Engineer: The target is a C6 domain-containing protein from Mesorhabditis belari, possibly just one domain of it: MAVAVETTAPCAQCSLDLPTVLTQLDSSYFVPFDNDNVIGYDVDGCAVRNLTCTSNRPNKIRPMIEFNNGTLGTLPGNLTTVTIQLVCNESGSWKMTLFGFTNQIDILSCFGDFSSIFP

The starting design is a 94-residue minibinder: GKKARVIRPFVQFSPGLDAKFKIISLDDDGNLTIKIKIYIRKEGETEFKLLKEVEVTEEVDLDDPDVQVEAEVDLVDDDGNKFTREFFVNVRIN

The two are predicted to dock like this:
Amino acid sequence: MAVAVETTAPCAQCSLDLPTVLTQLDSSYFVPFDNDNVIGYDVDGCAVRNLTCTSNRPNKIRPMIEFNNGTLGTLPGNLTTVTIQLVCNESGSWKMTLFGFTNQIDILSCFGDFSSIFP
Amino acid sequence: GKKARVIRPFVQFSPGLDAKFKIISLDDDGNLTIKIKIYIRKEGETEFKLLKEVEVTEEVDLDDPDVQVEAEVDLVDDDGNKFTREFFVNVRIN
């Protein structure tokens, strides 16, 4: 009989319904993230999560991830994808460390559908 | 068509930076010239101020209506710290 191991650290328990992910109802460019998963837990037991944004114009138009409705800017990908990593903190917020800055991420957008640039 | 318009600008992750793009020209050889105005806002302030203007020219395929233009720009903040950021703009050619 296997014994289930439970993670009890507060920073292991961030909601996967956060950050708010904008959808095509918000912009025709937006698509769901690919490979949105908790990939593990760090040495303090805090959840580590990856999200990947994929372009539907690979080899032509880079996908972009936009943070907090643009107030933190975007992260451009290579010509196919861009992946970010979020870490859950003790207050139940997802945070990202990038270029030496750690920021709470409240809103995410994946610019991955460039077919809406039709007429 | 031989006209270009800005669809969406993107600023590499940079808290407090913003950018505006303007199409300057698109000639018959496919040389697309864009002006980029880069703005900065210090933490705690509400106003963006102009930090730098650059122009870039890129040869584009006039038969491909979807173009992404990239510019890498060296910048200096109000405290004298040097940094480099990438700016992208999606452009439609008609």
């Amino acid at each position: 009989m296997a014994v289930a191991v439970e993670t009890t650290a507060p920073c292991a328990q961030c909601s996967l319904d956060l950050p708010t992910v904008l959808t095509q109802l918000d912009s025709s460019y937006f698509v769901p993230f690919d490979n949105d998963n908790v990939i593990g837990y760090d040495v303090d037991g805090c959840a580590v999560r990856n999200l990947t944004c994929t372009s539907n114009r690979p080899n032509k138009i880079r996908p972009m991830i936009e943070f907090n409705n643009g107030t933190l800017g975007t992260l451009p990908g290579n010509l196919t994808t861009v992946t970010i990593q979020l870490v859950c903190n003790e207050s139940g917020s997802w945070k990202m460390t990038l270029f030496g800055f750690t920021n709470q991420i409240d809103i995410l957008s994946c610019f991955g559908d460039f077919s809406s640039i039709f007429p | 068509g031989k006209k270009a318009r800005v669809i969406r600008p993107f600023v590499q992750f940079s808290p407090g930076l913003d950018a505006k793009f303007k199409i300057i020209s698109l000639d018959d050889d496919g040389n697309l010239t864009i002006k980029i105005k880069i703005y900065i806002r210090k933490e705690g302030e509400t106003e963006f101020k102009l930090l730098k203007e650059v122009e870039v020219t890129e040869e584009v395929d006039l038969d491909d209506p979807d173009v992404q233009v990239e510019a890498e720009v060296d910048l200096v903040d109000d405290d004298g710290n040097k940094f480099t950021r990438e700016f992208f703009v999606n452009v439609r050619i008609n």

Where does it sit?

Analyst: All structures and outcomes here are model predictions, untested by experiment. The binder's first strand pairs with the target's backbone at T74. Nearby, the target offers nonpolar side chains such as M64, L72, L98, F99 and F111, a basic stretch at R57, K60 and R62, and the acidic E66.

Engineer: What does Q68W do to the binder?

Analyst: Q68, in strand 5, lies against target I61 and R62 and hydrogen-bonds to the R62 backbone. The mutant is less likely to bind, by the model, and has no reliable pose. Tryptophan probably cannot reproduce that bond from the same spot.

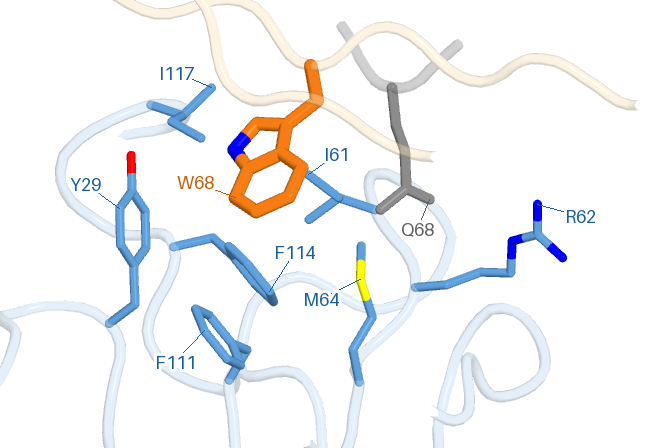
Q68W near target I61, R62 and M64, with the old side chain gray, the new one orange and target residues blue. These views use one predicted model apiece and draw its polar contacts as dashes; the discussion ignores those that don't recur across predictions.

Engineer: How about V11E/S14M?

Analyst: V11 hydrogen-bonds to target T74 through its backbone, while S14, in the following loop, grazes target L72. Predicted binding is weaker, with no convincing placement. Glutamate may suit the paired strand poorly, but either mutation could be responsible.

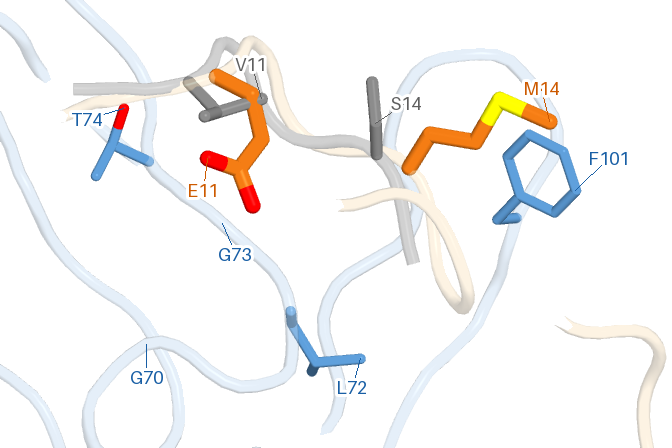
V11E/S14M beside target L72, T74 and F101.

Engineer: And R8Y/Q68F?

Analyst: R8, in strand 1, forms a salt bridge with target E66 and rests on F111; Q68 bonds to the target's R62 backbone. By the model, this pair is less likely to bind, and its pose is uncertain. The aromatic rings supply neither the charge nor the amide, and both losses may matter.

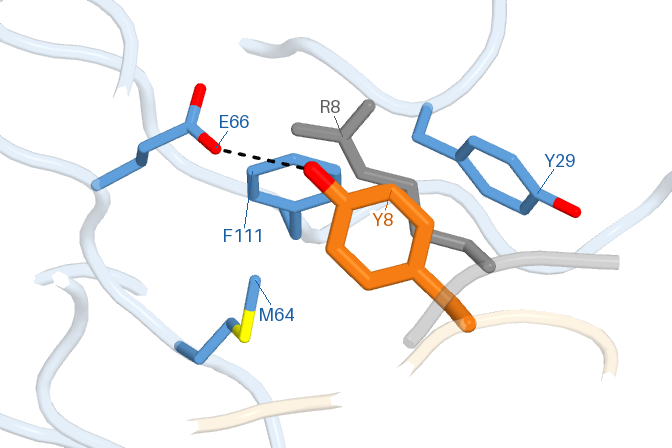
R8Y near target E66 and F111.

Engineer: What happens with F13L?

Analyst: This loop residue nestles among target F67, L72, M96, L98 and F99, and pairs its backbone with T74. Predicted binding is about the same. Leucine keeps everything except the M96 contact, so a smaller nonpolar group seems sufficient. The working design keeps F13.

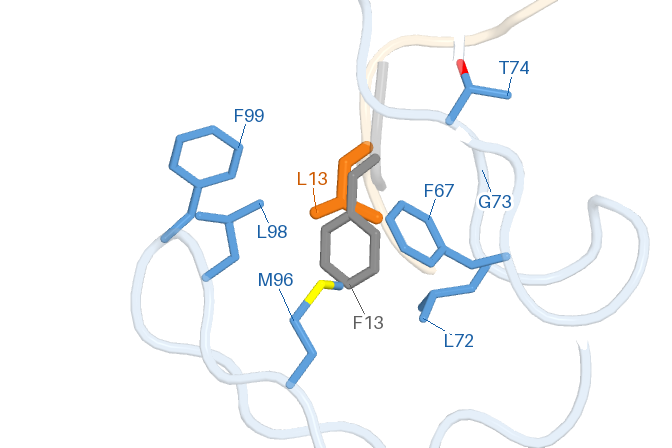
F13L among target F67, L72, M96, L98 and F99.

Engineer: What about F10L/N90T?

Analyst: F10, in strand 1, covers target M64, T74 and F111. N90, in strand 6, only brushes target I61 and F114. The model makes this mutant less likely to bind and cannot place it reliably. Losing the ring is the likelier cause, though the mutations are not separated.

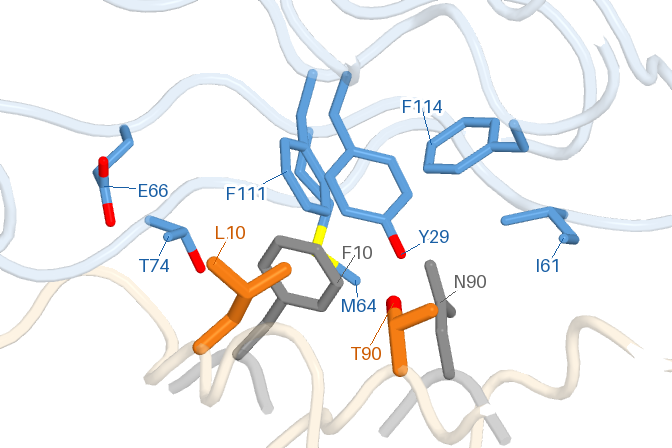
F10L/N90T with target I61, M64, T74, F111 and F114.

Engineer: How does D64E/F88E fare?

Analyst: The loop residue D64 makes salt bridges with target R57 and K60, and F88, in strand 6, leans on target R62, M64 and P76. Predicted binding weakens, leaving no dependable pose. Burying a charge against methionine and proline could be costly, although the longer acid at 64 may contribute.

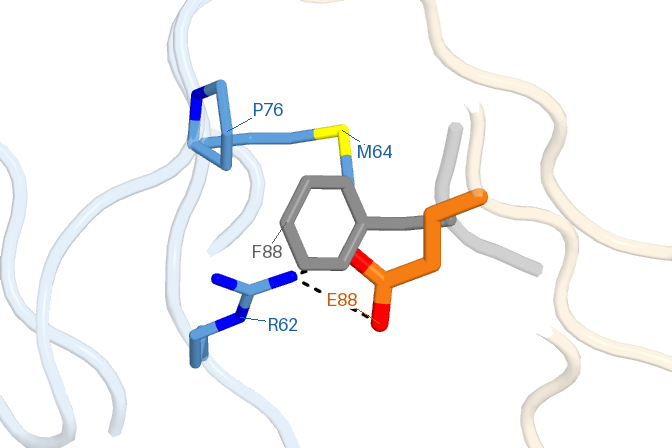
F88E facing target R62, M64 and P76.

Engineer: What comes of I7L/D66W?

Analyst: I7, in strand 1, touches target Y29, and D66, in strand 5, pairs with target R57. The mutant is about as likely to bind, by the model. L7 only skims target Y29 and I117, while W66 settles on I61 and I117. Binder F13 reaches target N103 and binder P65 reaches F118, but D64 loses its salt bridges and Q68 leaves target I61. New packing appears to offset the lost charge pairs. Neither mutation is kept.

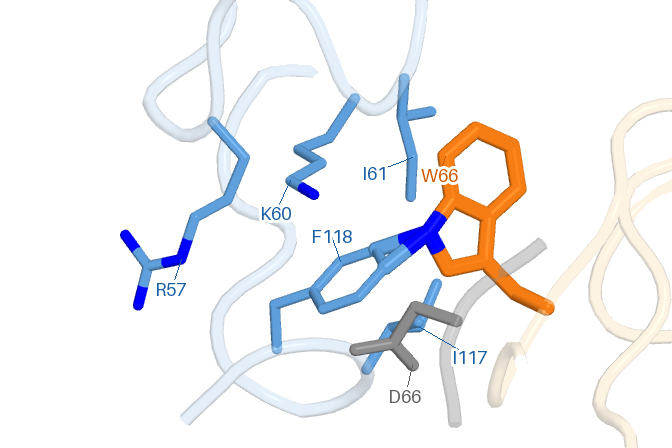
D66W near target R57, K60, I61 and I117.

Engineer: And P15G/Q68L?

Analyst: P15 sits in a loop against target L72, and Q68 bonds to the target's R62 backbone. Binding is predicted to be weaker, without a clear pose. Leucine cannot make that side-chain bond, and glycine may loosen the loop; their shares are unknown.

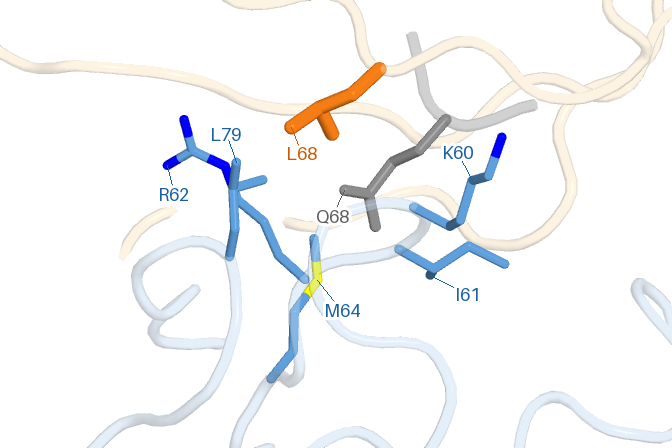
Q68L beside target K60, I61 and R62.

Engineer: What if it is Q68L/N90R?

Analyst: Q68 has its grip on target I61 and R62, while N90 hardly reaches target I61 and F114. This combination is less likely to bind, by the model, and finds no settled position. The missing amide is again a suspect, as is an added positive charge near the target's basic stretch.

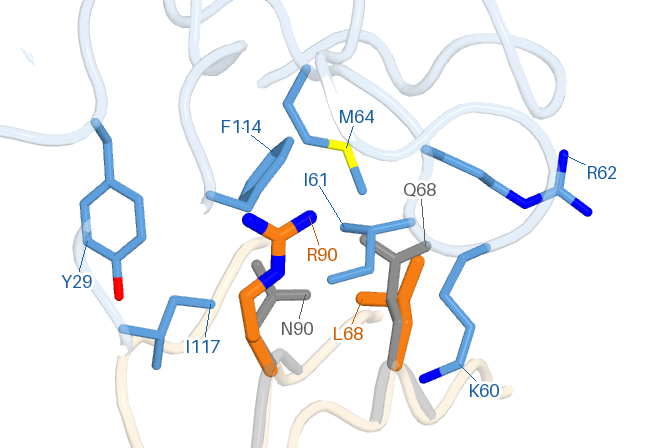
Q68L/N90R laid onto the earlier design's pose, near target I61, R62 and F114.

Engineer: What does F88W do?

Analyst: F88 rests on target R62, M64 and P76. Predicted binding hardly changes. W88 keeps M64 and P76 but not R62. Binder N90 gains contact with target F114, and V11 loses a hydrogen bond to T74 while staying paired with its backbone. The patch apparently accepts a larger ring without rewarding it, so F88 stays.

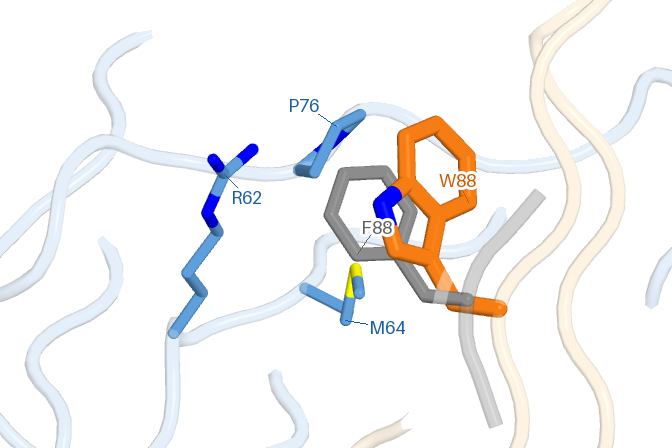
F88W against target R62, M64 and P76.

Engineer: How about R8N?

Analyst: R8 spans target E66 and F111. The mutant has weaker predicted binding and no trustworthy pose. Asparagine is short and neutral, so it probably gives up both the salt bridge and the packing. This time the loss belongs to position 8 alone.

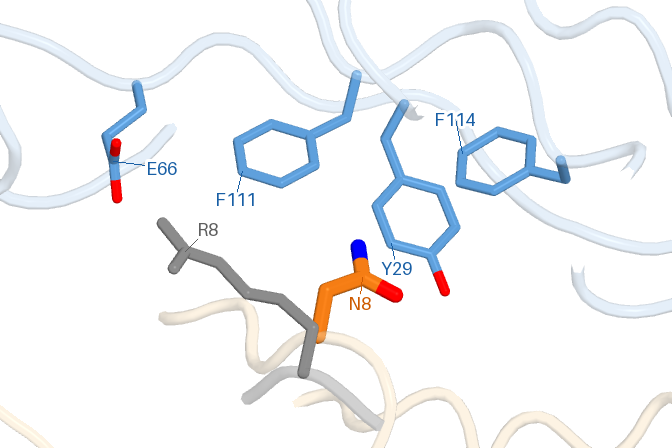
R8N near target E66 and F111.

Engineer: And F10I?

Analyst: F10 lies across target M64, T74 and F111. With isoleucine the design is less likely to bind, by the model, and its placement is unclear. Together with the leucine mutant, this suggests the patch needs a broad ring more than just any nonpolar group.

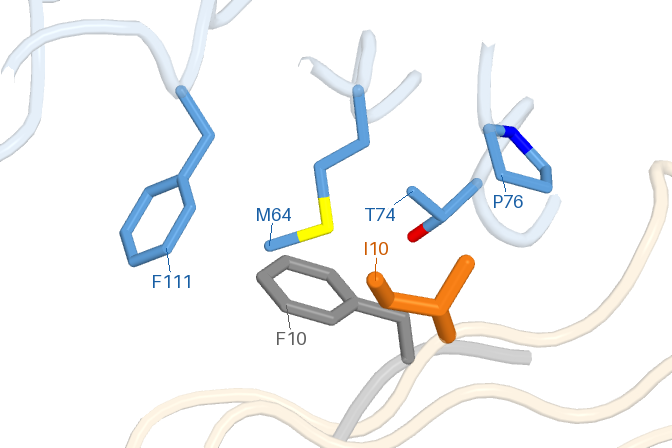
F10I with target M64, T74 and F111.

Engineer: What about V11L?

Analyst: V11 meets target T74 through backbone hydrogen bonds. The model finds binding about equally likely. L11 retains those bonds, presumably because either side chain lets the strands pair. The working design keeps valine.

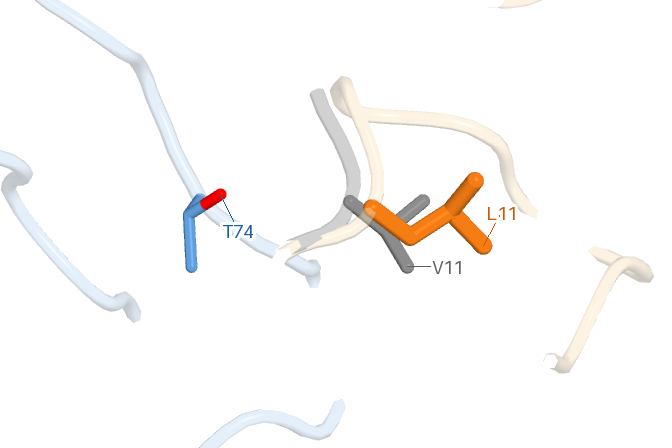
V11L next to target T74.

Engineer: Does V67A matter?

Analyst: V67, in strand 5, has no consistent contact with the target. Predicted binding is essentially unchanged. A67 just grazes target I61, probably too lightly to count, and is not adopted.

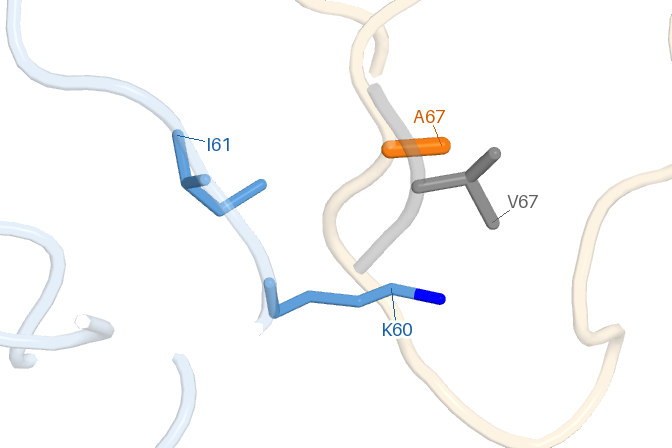
V67A near target K60 and I61.

Engineer: How does Q68M turn out?

Analyst: Q68 both packs along target I61 and R62 and bonds to the R62 backbone. Methionine weakens predicted binding, and no reliable pose emerges. It is close to glutamine in size but lacks the amide, so the hydrogen bond looks decisive. That fits the tryptophan, phenylalanine and leucine mutants too.

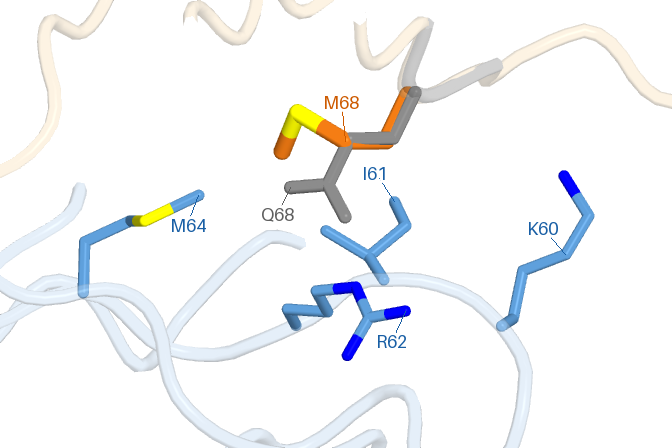
Q68M laid onto the earlier design's pose, beside target I61, R62 and M64.

Engineer: What happens with P9G?

Analyst: P9 sits in strand 1 between R8 and F10, without steadily touching the target. The mutant is more likely to bind, by the model, and becomes the working design. G9 lightly touches target E66, binder D66 and N90 gain contact with target F114, and V11 loses a hydrogen bond to T74 but keeps its backbone pairing. Proline restricts the backbone, so removing it may let the strand settle better.

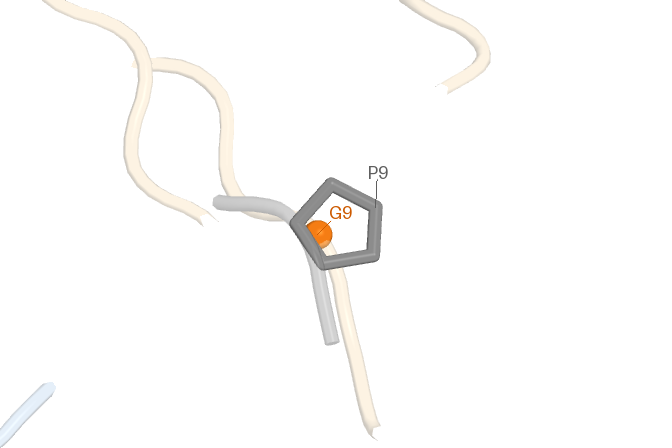
P9G, with no target residue close enough to be drawn.

Engineer: And S14Q on top of that?

Analyst: In the working design, S14 makes a backbone hydrogen bond with target L72. Predicted binding is stronger, so this mutation is carried forward too. Q14 only brushes target L72 and F101, and the backbone bond is gone. These contacts do not explain the gain.

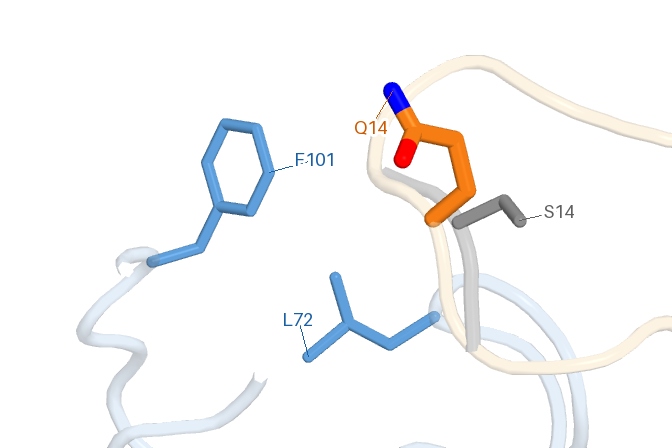
S14Q beside target L72 and F101.

Engineer: What does adding V6I/I34V do?

Analyst: Neither V6, in strand 1, nor I34, in strand 3, has a steady target contact. By the model, the mutant is more likely to bind, and both mutations are kept. The new residues also stay off the target, and binder F13 loses contact with target F67. Adjusted packing within the binder is possible, but the interface offers no explanation, and neither mutation can be credited alone.

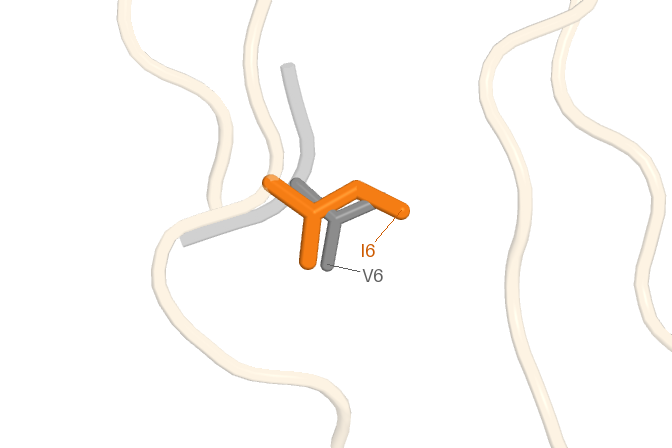
V6I, with no target residue near enough to be shown.

Engineer: Which design is best overall?

Analyst: The one carrying V6I/P9G/S14Q/I34V, with a confidently modelled interface and far stronger predicted binding than the start: GKKARIIRGFVQFQPGLDAKFKIISLDDDGNLTVKIKIYIRKEGETEFKLLKEVEVTEEVDLDDPDVQVEAEVDLVDDDGNKFTREFFVNVRIN

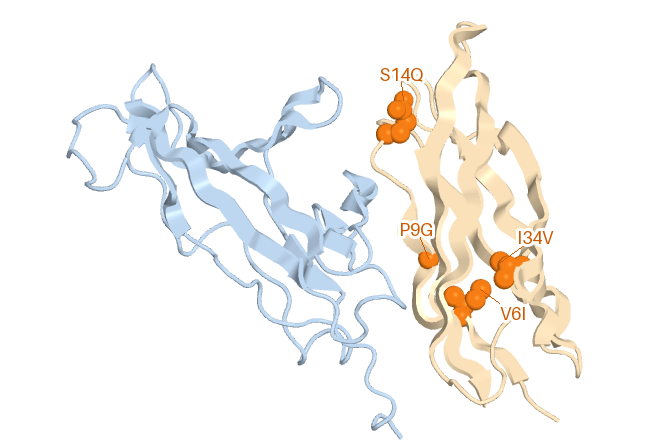
The final complex, with the target pale blue, the binder pale orange and side chains that differ from the start as orange spheres.

Engineer: So what does this target want from a binder?

Analyst: The predictions favor a strand paired with target T74 through binder positions 11 and 13. They favor arginine at 8 for target E66 and F111, phenylalanine at 10 over target M64 and F111, and glutamine at 68 for the target's R62 backbone. Position 13 takes phenylalanine or leucine against target L72, L98 and F99, and position 88 takes phenylalanine or tryptophan over target M64 and P76. Binder D64, D66 and E70 complement target R57, K60 and R62, though packing may substitute for the salt bridges at 64 and 66.

The predictions argue against losing the charge at 8, the ring at 10 or the amide at 68, and less certainly against glutamate at 11 or 88. The gains come at positions with little or no side-chain contact: glycine instead of proline at 9, glutamine at 14, and the I6/V34 pair.